The binder covered two neighbouring stretches on the surface of a bacterial type III effector: a strand with its flanking loops, and an aspartate-rich loop running into a helix. It was a nanobody, and it met this surface mainly through CDR2, the adjoining framework and CDR3. All structures and effects described here came from comparing computed predictions of the interface, not from measurement.

Target sequence: MPITTFINKVKTNQSVSFDDTMHIINEHYQYTPTTFSNGLGDNSVTNAAGSNEGSCKIFAFAQLNQLDQQHTLNLFGDFYHQDVLNDPDGNDHQNIRNFMQYGWEGIQFSETNSLRLK

Starting nanobody, numbered sequentially along the chain: DVQLVESGGGLVQPGGSLRLSCAASGFTFSSYNAGWFRQAPGKEREFIGAISARGDETYYAISERGRFTISRDNSKNTLYLQMNSLRPEDTAVYYCAAKEKRRGFITKPENYNYWGQGTLVTVSS

Modelled complex:
């Protein structure tokens, strides 16, 4: 599936799975593990390069394609829609939970080359 | 009784490495996020990093520069902290902690339910 077709699907609020998102990113991009931070102030956390790669890929992809906060959250599929939304006091998926609260203002990559078009 | 017991602290030379362990008992450890904190003399307790209950996500303090690695083994109810390239500034009491299911940031000590007693790490020549 072309990137533009996938982005249009997301922007028109059609359902996508986490696996769909991963397949699109892996099909079209060369990934380089990158450190990034998520959140603001005392609630910010660092994601070390090579850790939490799903989140790293999604935030890099969404930033490159200028997706807003909600469209970006939808890229997480059931990790967001089921695991996070059905359990607002849950103890996992901290990158999703921080992004829900702080949005794009809280995302900072150490390098700008996490994803390169093939 | 709920217990978290740190071990592996001690004296190490600058540039050295230590591996801390935290043994959990008396609760379902695999259901909790787990974290490491440290407290140097005269300073506030400082967040080092945390790991998700399933062990598939790790998070570090914004000041972290890649010297420390958190892992867990839920089959052994154990949390680990690998510390490399140690510096005198890393001298502190190191605490493990567990955070139950609730909203709140993993960086805040007040959001953690259970704490270990701490293990002293001294980095000195």
């Amino acid at each position: 599936m072309p990137i533009t077709t996938f982005i249009n699907k997301v922007k028109t609020n059609q359902s996508v799975s986490f696996d769909d998102t991963m397949h699109i990113i892996n099909e079209h991009y060369q990934y380089t593990p990158t450190t990034f931070s998520n959140g603001l102030g005392d609630n910010s956390v660092t994601n070390a390069a090579g850790s939490n790669e799903g989140s790293c890929k999604i935030f890099a992809f969404a930033q490159l394609n200028q997706l807003d906060q909600q469209h970006t959250l939808n890229l997480f599929g059931d990790f967001y829609h089921q695991d996070v939304l059905n359990d607002p006091d849950g103890n996992d998926h901290q990158n999703i939970r921080n992004f829900m609260q702080y949005g794009w203002e809280g995302i900072q990559f150490s390098e700008t080359n996490s994803l390169r078009l093939k | 009784d709920v217990q978290l017991v740190e071990s592996g602290g001690g004296l190490v030379q600058p540039g050295g490495s230590l591996r801390l362990s935290c043994a959990a008992s008396g609760f379902t450890f695999s259901s909790y996020n787990a974290g490491w904190f440290r407290q140097a003399p005269g300073k506030e307790r400082e967040f080092i990093g945390a790991i998700s209950a399933r062990g598939d996500e790790t998070y570090y303090a914004i000041s972290e520069r890649g010297r420390f690695t958190i892992s867990r083994d839920n089959s052994k109810n154990t949390l680990y902290l690998q510390m490399n390239s140690l510096r005198p500034e890393d001298t502190a009491v190191y605490y493990c902690a567990a955070k139950e299911k609730r909203r709140g940031f993993i960086t805040k000590p007040e959001n953690y339910n259970y704490w270990g007693q701490g293990t002293l790490v001294t980095v000195s020549s």

The first mutant combined Tyr32His in CDR1 with Ile106Asn in CDR3. Tyr32 had no lasting contact, while Ile106 lay against the target's Val45 and Gln94. This variant was predicted to bind about as tightly as the starting design, which remained the baseline. His32 found no partner, and Asn106 hydrogen-bonded to target Gln94, perhaps offsetting the lost packing.

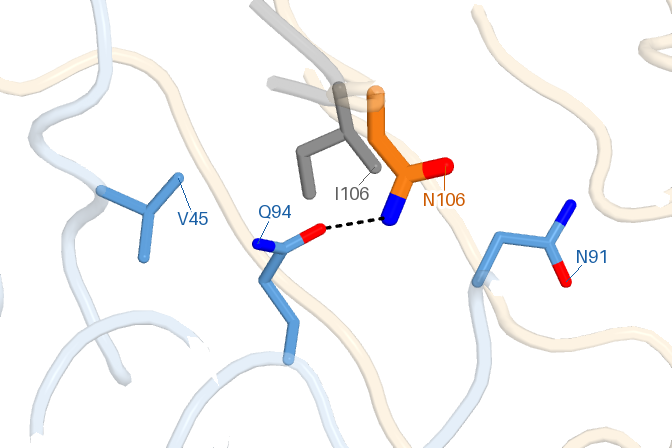
Ile106Asn, with the old side chain gray, the new one orange, and target Val45, Asn91 and Gln94 blue. These views use one predicted model apiece and draw its polar contacts as dashes; only those that persist from model to model count as bonds in the text.

Phe105Leu replaced a CDR3 ring that rested on target Asn43. Following this edit, the target was expected to be bound far worse than by the baseline. No reliable pose emerged, suggesting that a branched side chain could not stand in for the flat ring.

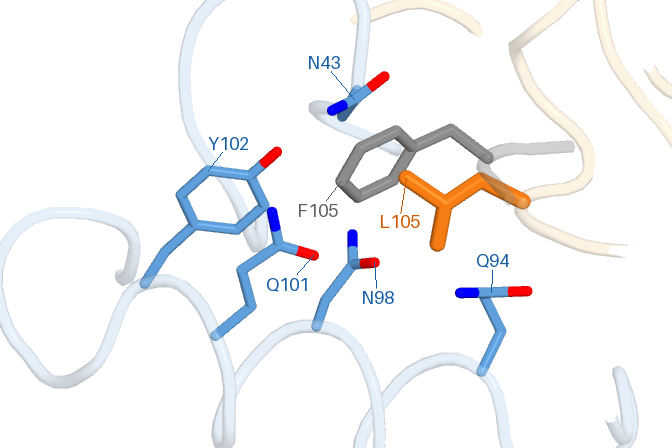
Phe105Leu beside target Asn43, Gln101 and Tyr102.

Gly104Thr added a side chain at a CDR3 position with no regular partner. Predicted binding improved, and the edit joined the baseline. Thr104 only grazed target Gln94, so the gain may have come from restricting a flexible loop.

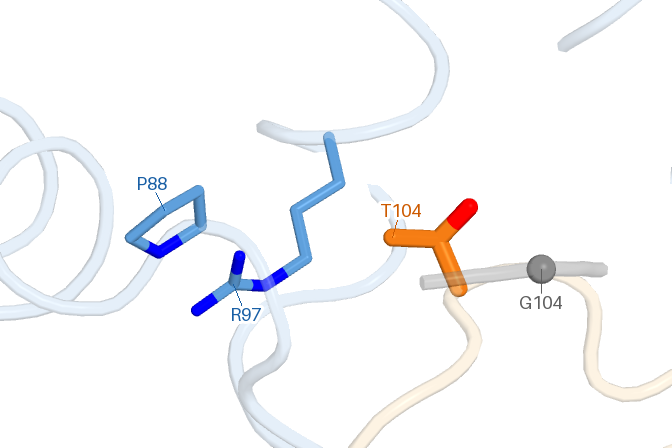
Gly104Thr near target Pro88 and Arg97.

Glu57Ala in CDR2 was paired with Phe105Leu. Glu57 had hydrogen-bonded to the backbone of target His93, and Phe105 had leaned on target Asn43. The modelled interface was far less stable, with no dependable pose. Since Phe105Leu had been very damaging alone, the alanine's share was unknown.

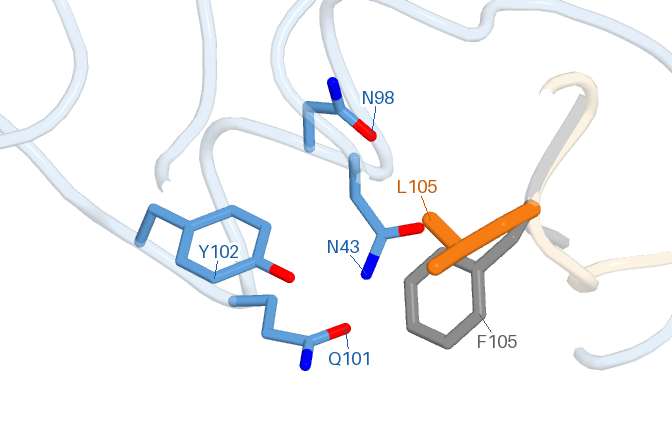
Phe105Leu overlaid on the baseline pose, near target Asn43 and Asn98.

Ser31His in CDR1 accompanied Lys101Asn in CDR3. Ser31 had no consistent contact, whereas Lys101 lay along target Gly90 and Asn91. With both in place, the target was predicted to be engaged worse than by the baseline. His31 remained free and Asn101 merely brushed target Asn91. Losing a long, positive side chain beside an acidic loop was a plausible cause, though the edits were not separated.

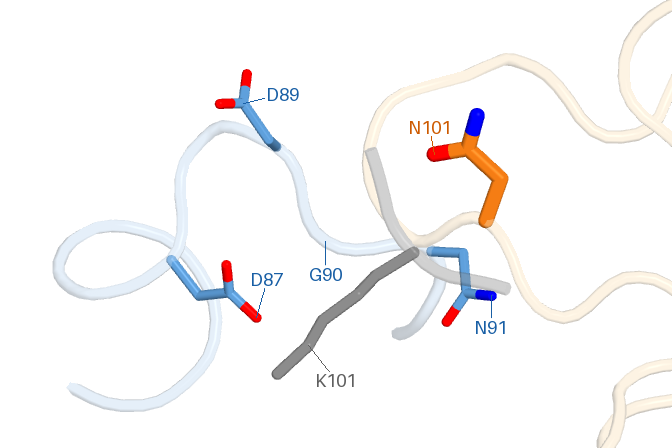
Lys101Asn beside target Asp87, Gly90 and Asn91.

Arg102Gly removed the side chain of a CDR3 residue that shared a backbone-to-backbone hydrogen bond with target Asp89. Versus the baseline, it was computed to bind worse. The bond survived, so the contacts did not explain the decline; glycine may have loosened the loop.

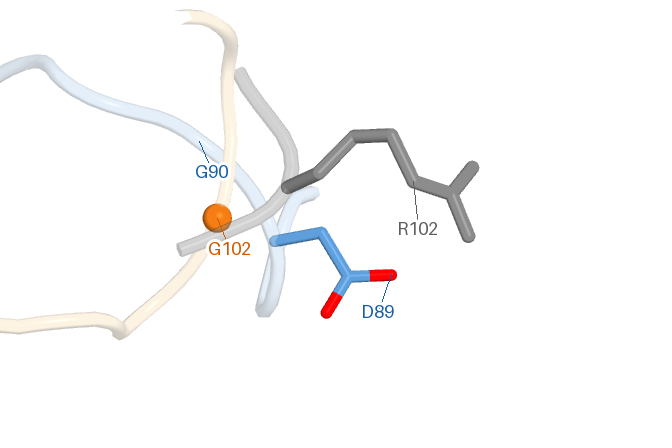
Arg102Gly next to target Asp89 and Gly90.

Tyr59Arg in CDR2 came with Phe105Tyr. Tyr59 had covered target Val45 and Gln94 and bonded to the latter's backbone, while Phe105 met target Asn43. This variant was predicted to bind far less tightly than the baseline, and it could not be placed with confidence. Either the lost ring at 59 or the added hydroxyl at 105 could have been responsible.

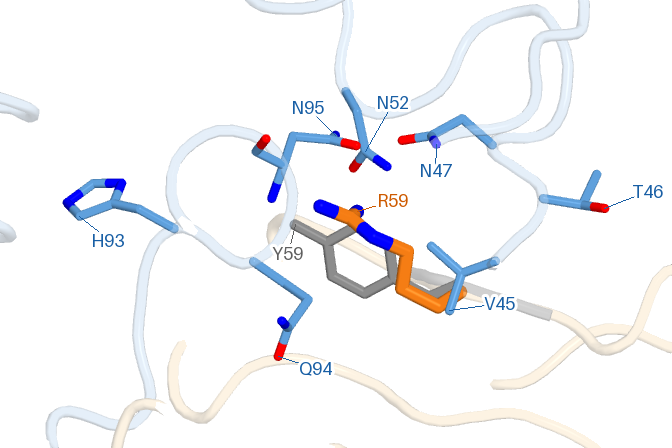
Tyr59Arg overlaid on the baseline pose, among target Val45, Gln94 and Asn95.

Glu57Arg and the CDR3 edit Thr107Asn changed residues that hydrogen-bonded to the target backbone, at His93 and Asp42 respectively. Following these edits, the target was expected to be bound far worse. The pose became uncertain. Arginine lacked the acceptor oxygens of glutamate, a possible cause, although Asn107 may also have contributed.

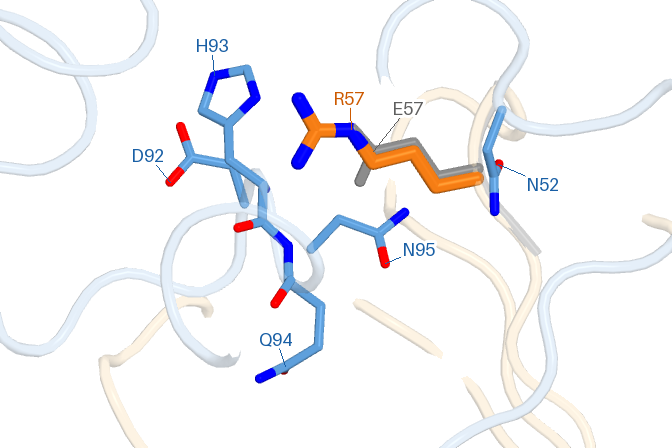
Glu57Arg overlaid on the baseline pose, near target Asp92, His93 and Gln94.

Thr58Ile altered a CDR2 residue whose backbone bonded to target Asn52. Computed binding improved, and the edit was carried forward. Ile58 kept that bond, while its neighbours Glu57 and Tyr59 gained hydrogen bonds to the backbone of target Gln94 and Asn95, respectively. Isoleucine, well suited to extended backbones, may have helped align this segment.

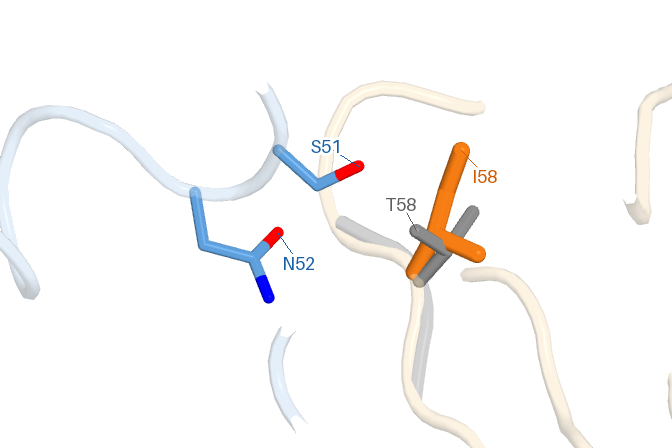
Thr58Ile beside target Ser51 and Asn52.

Lys99Tyr put a ring where a CDR3 lysine had just reached target Asn91. The modelled interface was far less stable, and no trustworthy pose remained. The rigid, bulky side chain may have crowded the target loop or disturbed CDR3.

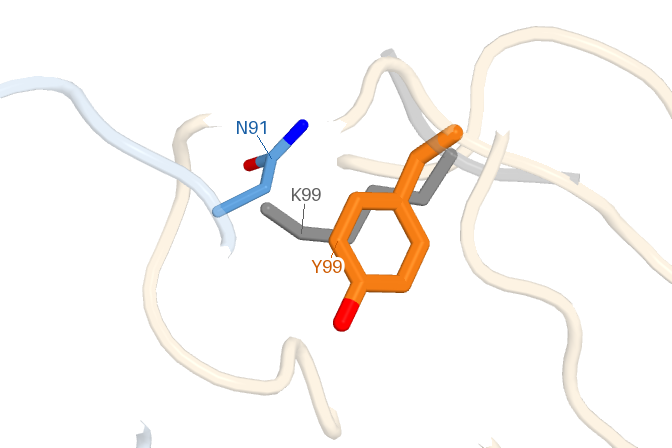
Lys99Tyr overlaid on the baseline pose, near target Asn91.

Arg102His replaced an arginine that by then lay against target Asp89. With histidine in place, predicted engagement was worse than for the baseline. His102 only skimmed target Asp89, Gly90 and Asn91, and binder Phe105 lost contact with target Gln101. Together with the glycine result, this suggested that arginine's reach or charge suited the acidic loop.

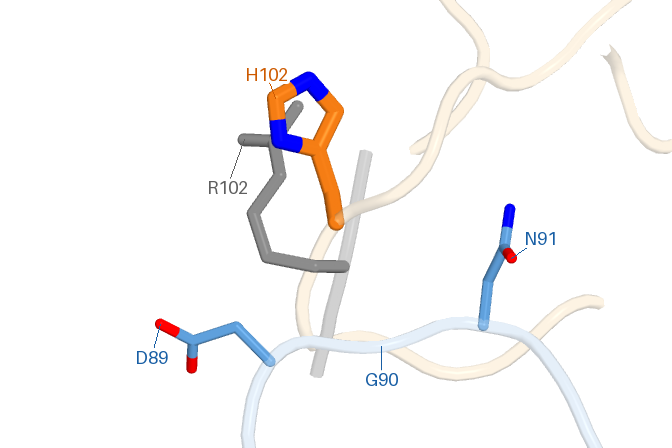
Arg102His beside target Asp89, Gly90 and Asn91.

Glu57Asn shortened and neutralised a residue that now hydrogen-bonded to target His93 and to the backbone of both His93 and Gln94. Versus the baseline, it was predicted to bind far worse, without a well-defined pose. The small amide probably lacked the reach or charge to sustain this network.

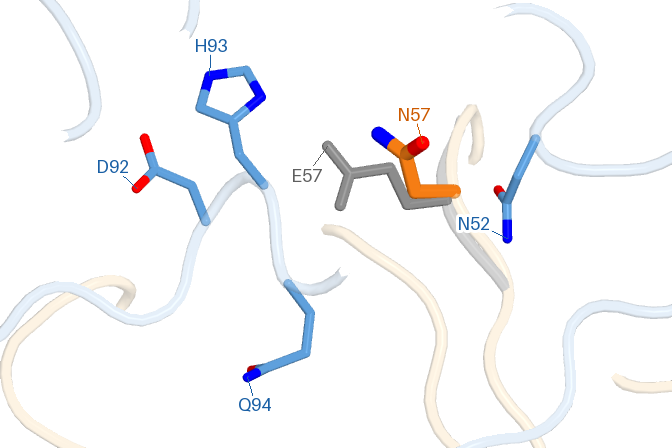
Glu57Asn near target Asn52, His93 and Gln94.

Glu57Gln and Lys99Leu changed that same glutamate and the lysine that grazed target Asn91. This variant was computed to bind far less tightly than the baseline. Gln57 kept the bonds to target His93 but not to Gln94. Leu99 settled against target Asn91, to which binder Asn33 gained a hydrogen bond, while binder Lys108 lost its salt bridge to target Asp42. A need for negative charge at 57 would fit every replacement there, but leucine's part was not isolated.

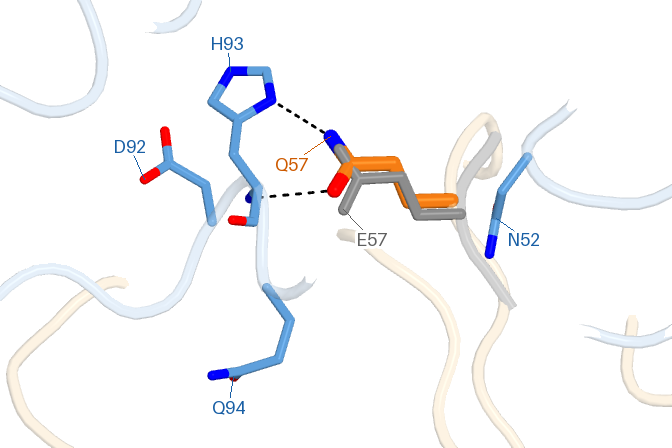
Glu57Gln near target Asp92, His93 and Gln94.

Lys99Asp and Arg103Ser removed positive charge from CDR3. Lys99 had lightly met target Asn91, and Arg103 had bonded backbone to backbone with target Asp89. Following these edits, the target was expected to be bound better, and both entered the baseline. Asp99 hydrogen-bonded to target Asn91, Ser103 brushed target Asp89 through Asn91, and binder Phe105 left target Gln101. The new bond may have outweighed the losses, though either edit could have supplied the gain.

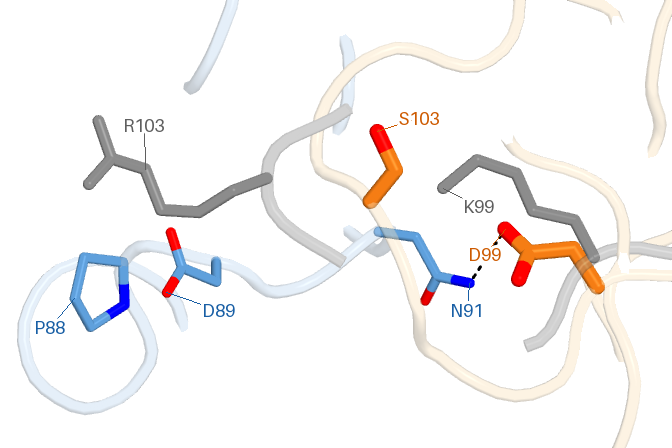
Arg103Ser and Lys99Asp with target Pro88, Asp89 and Asn91.

Phe105Ile exchanged the ring on target Asn43 for a branched side chain. Predicted binding was reduced. Ile105 scarcely reached that asparagine, which suggested, as leucine had, that hydrophobicity without the ring's shape was insufficient.

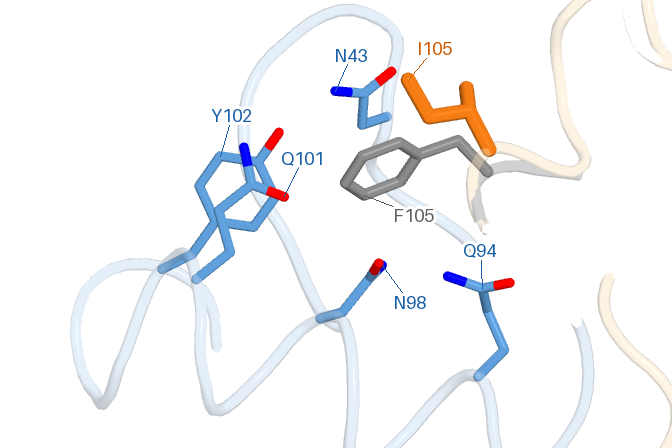
Phe105Ile among target Asn43, Asn98 and Gln101.

Ala53Arg in CDR2 was combined with Ser103Gly. Ala53 had no persistent contact, and Ser103 skimmed target Asp89 through Asn91. With both in place, the target was predicted to be engaged better, and the pair was kept. Arg53 hydrogen-bonded to target Asn91, while Gly103 retained serine's faint contacts. The added bond, a freer turn at 103, or both could have helped.

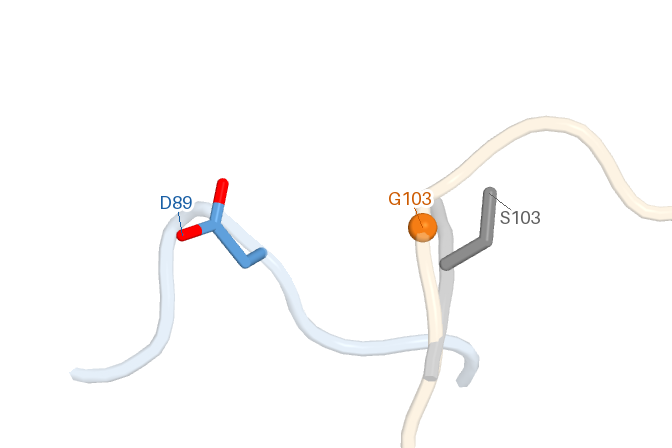
Ser103Gly beside target Asp89.

That mutant was the best overall, with a confidently modelled interface and far better predicted binding than the start. It carried Ala53Arg, Thr58Ile, Lys99Asp, Arg103Gly and Gly104Thr.

Final sequence: DVQLVESGGGLVQPGGSLRLSCAASGFTFSSYNAGWFRQAPGKEREFIGAISRRGDEIYYAISERGRFTISRDNSKNTLYLQMNSLRPEDTAVYYCAADEKRGTFITKPENYNYWGQGTLVTVSS

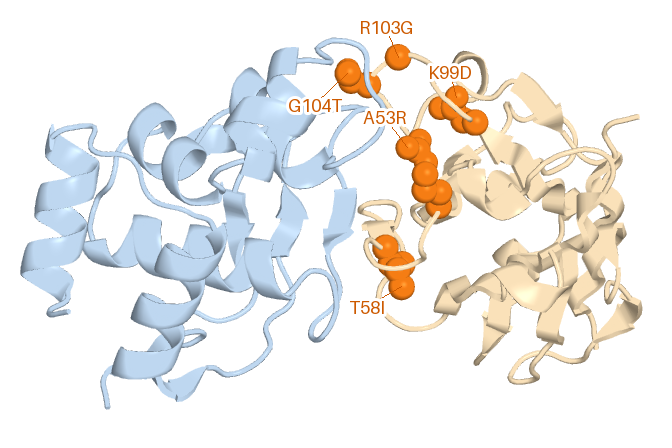
The final complex, with the target pale blue, the binder pale orange and side chains differing from the start as orange spheres.

The predictions favored a binder that satisfied the target's exposed backbone. In CDR2 this meant glutamate at 57, bonding to target His93 and Gln94, isoleucine beside it, and tyrosine at 59, spanning target Val45 and the start of the helix. Framework Tyr60 paired its backbone with target Thr46. Around target Asn91 they favored polar partners, supplied by binder Asn33, Arg53, Asp99 and the backbone of Glu100.

In CDR3, the preferred design had arginine at 102, a small residue at 103, threonine at 104 against target Asp89 and Arg97, and phenylalanine at 105 against target Asn43 and Gln101. Its Lys101 and Lys108 formed salt bridges with target Asp87 and Asp42, respectively, and position 106 appeared to accept either packing or hydrogen bonding. The predictions argued against removing the carboxylate at 57, putting tyrosine at 99, shortening Arg102 or making 105 aliphatic. They also cautioned against replacing Tyr59, Lys101 or Thr107, though only on the evidence of paired edits.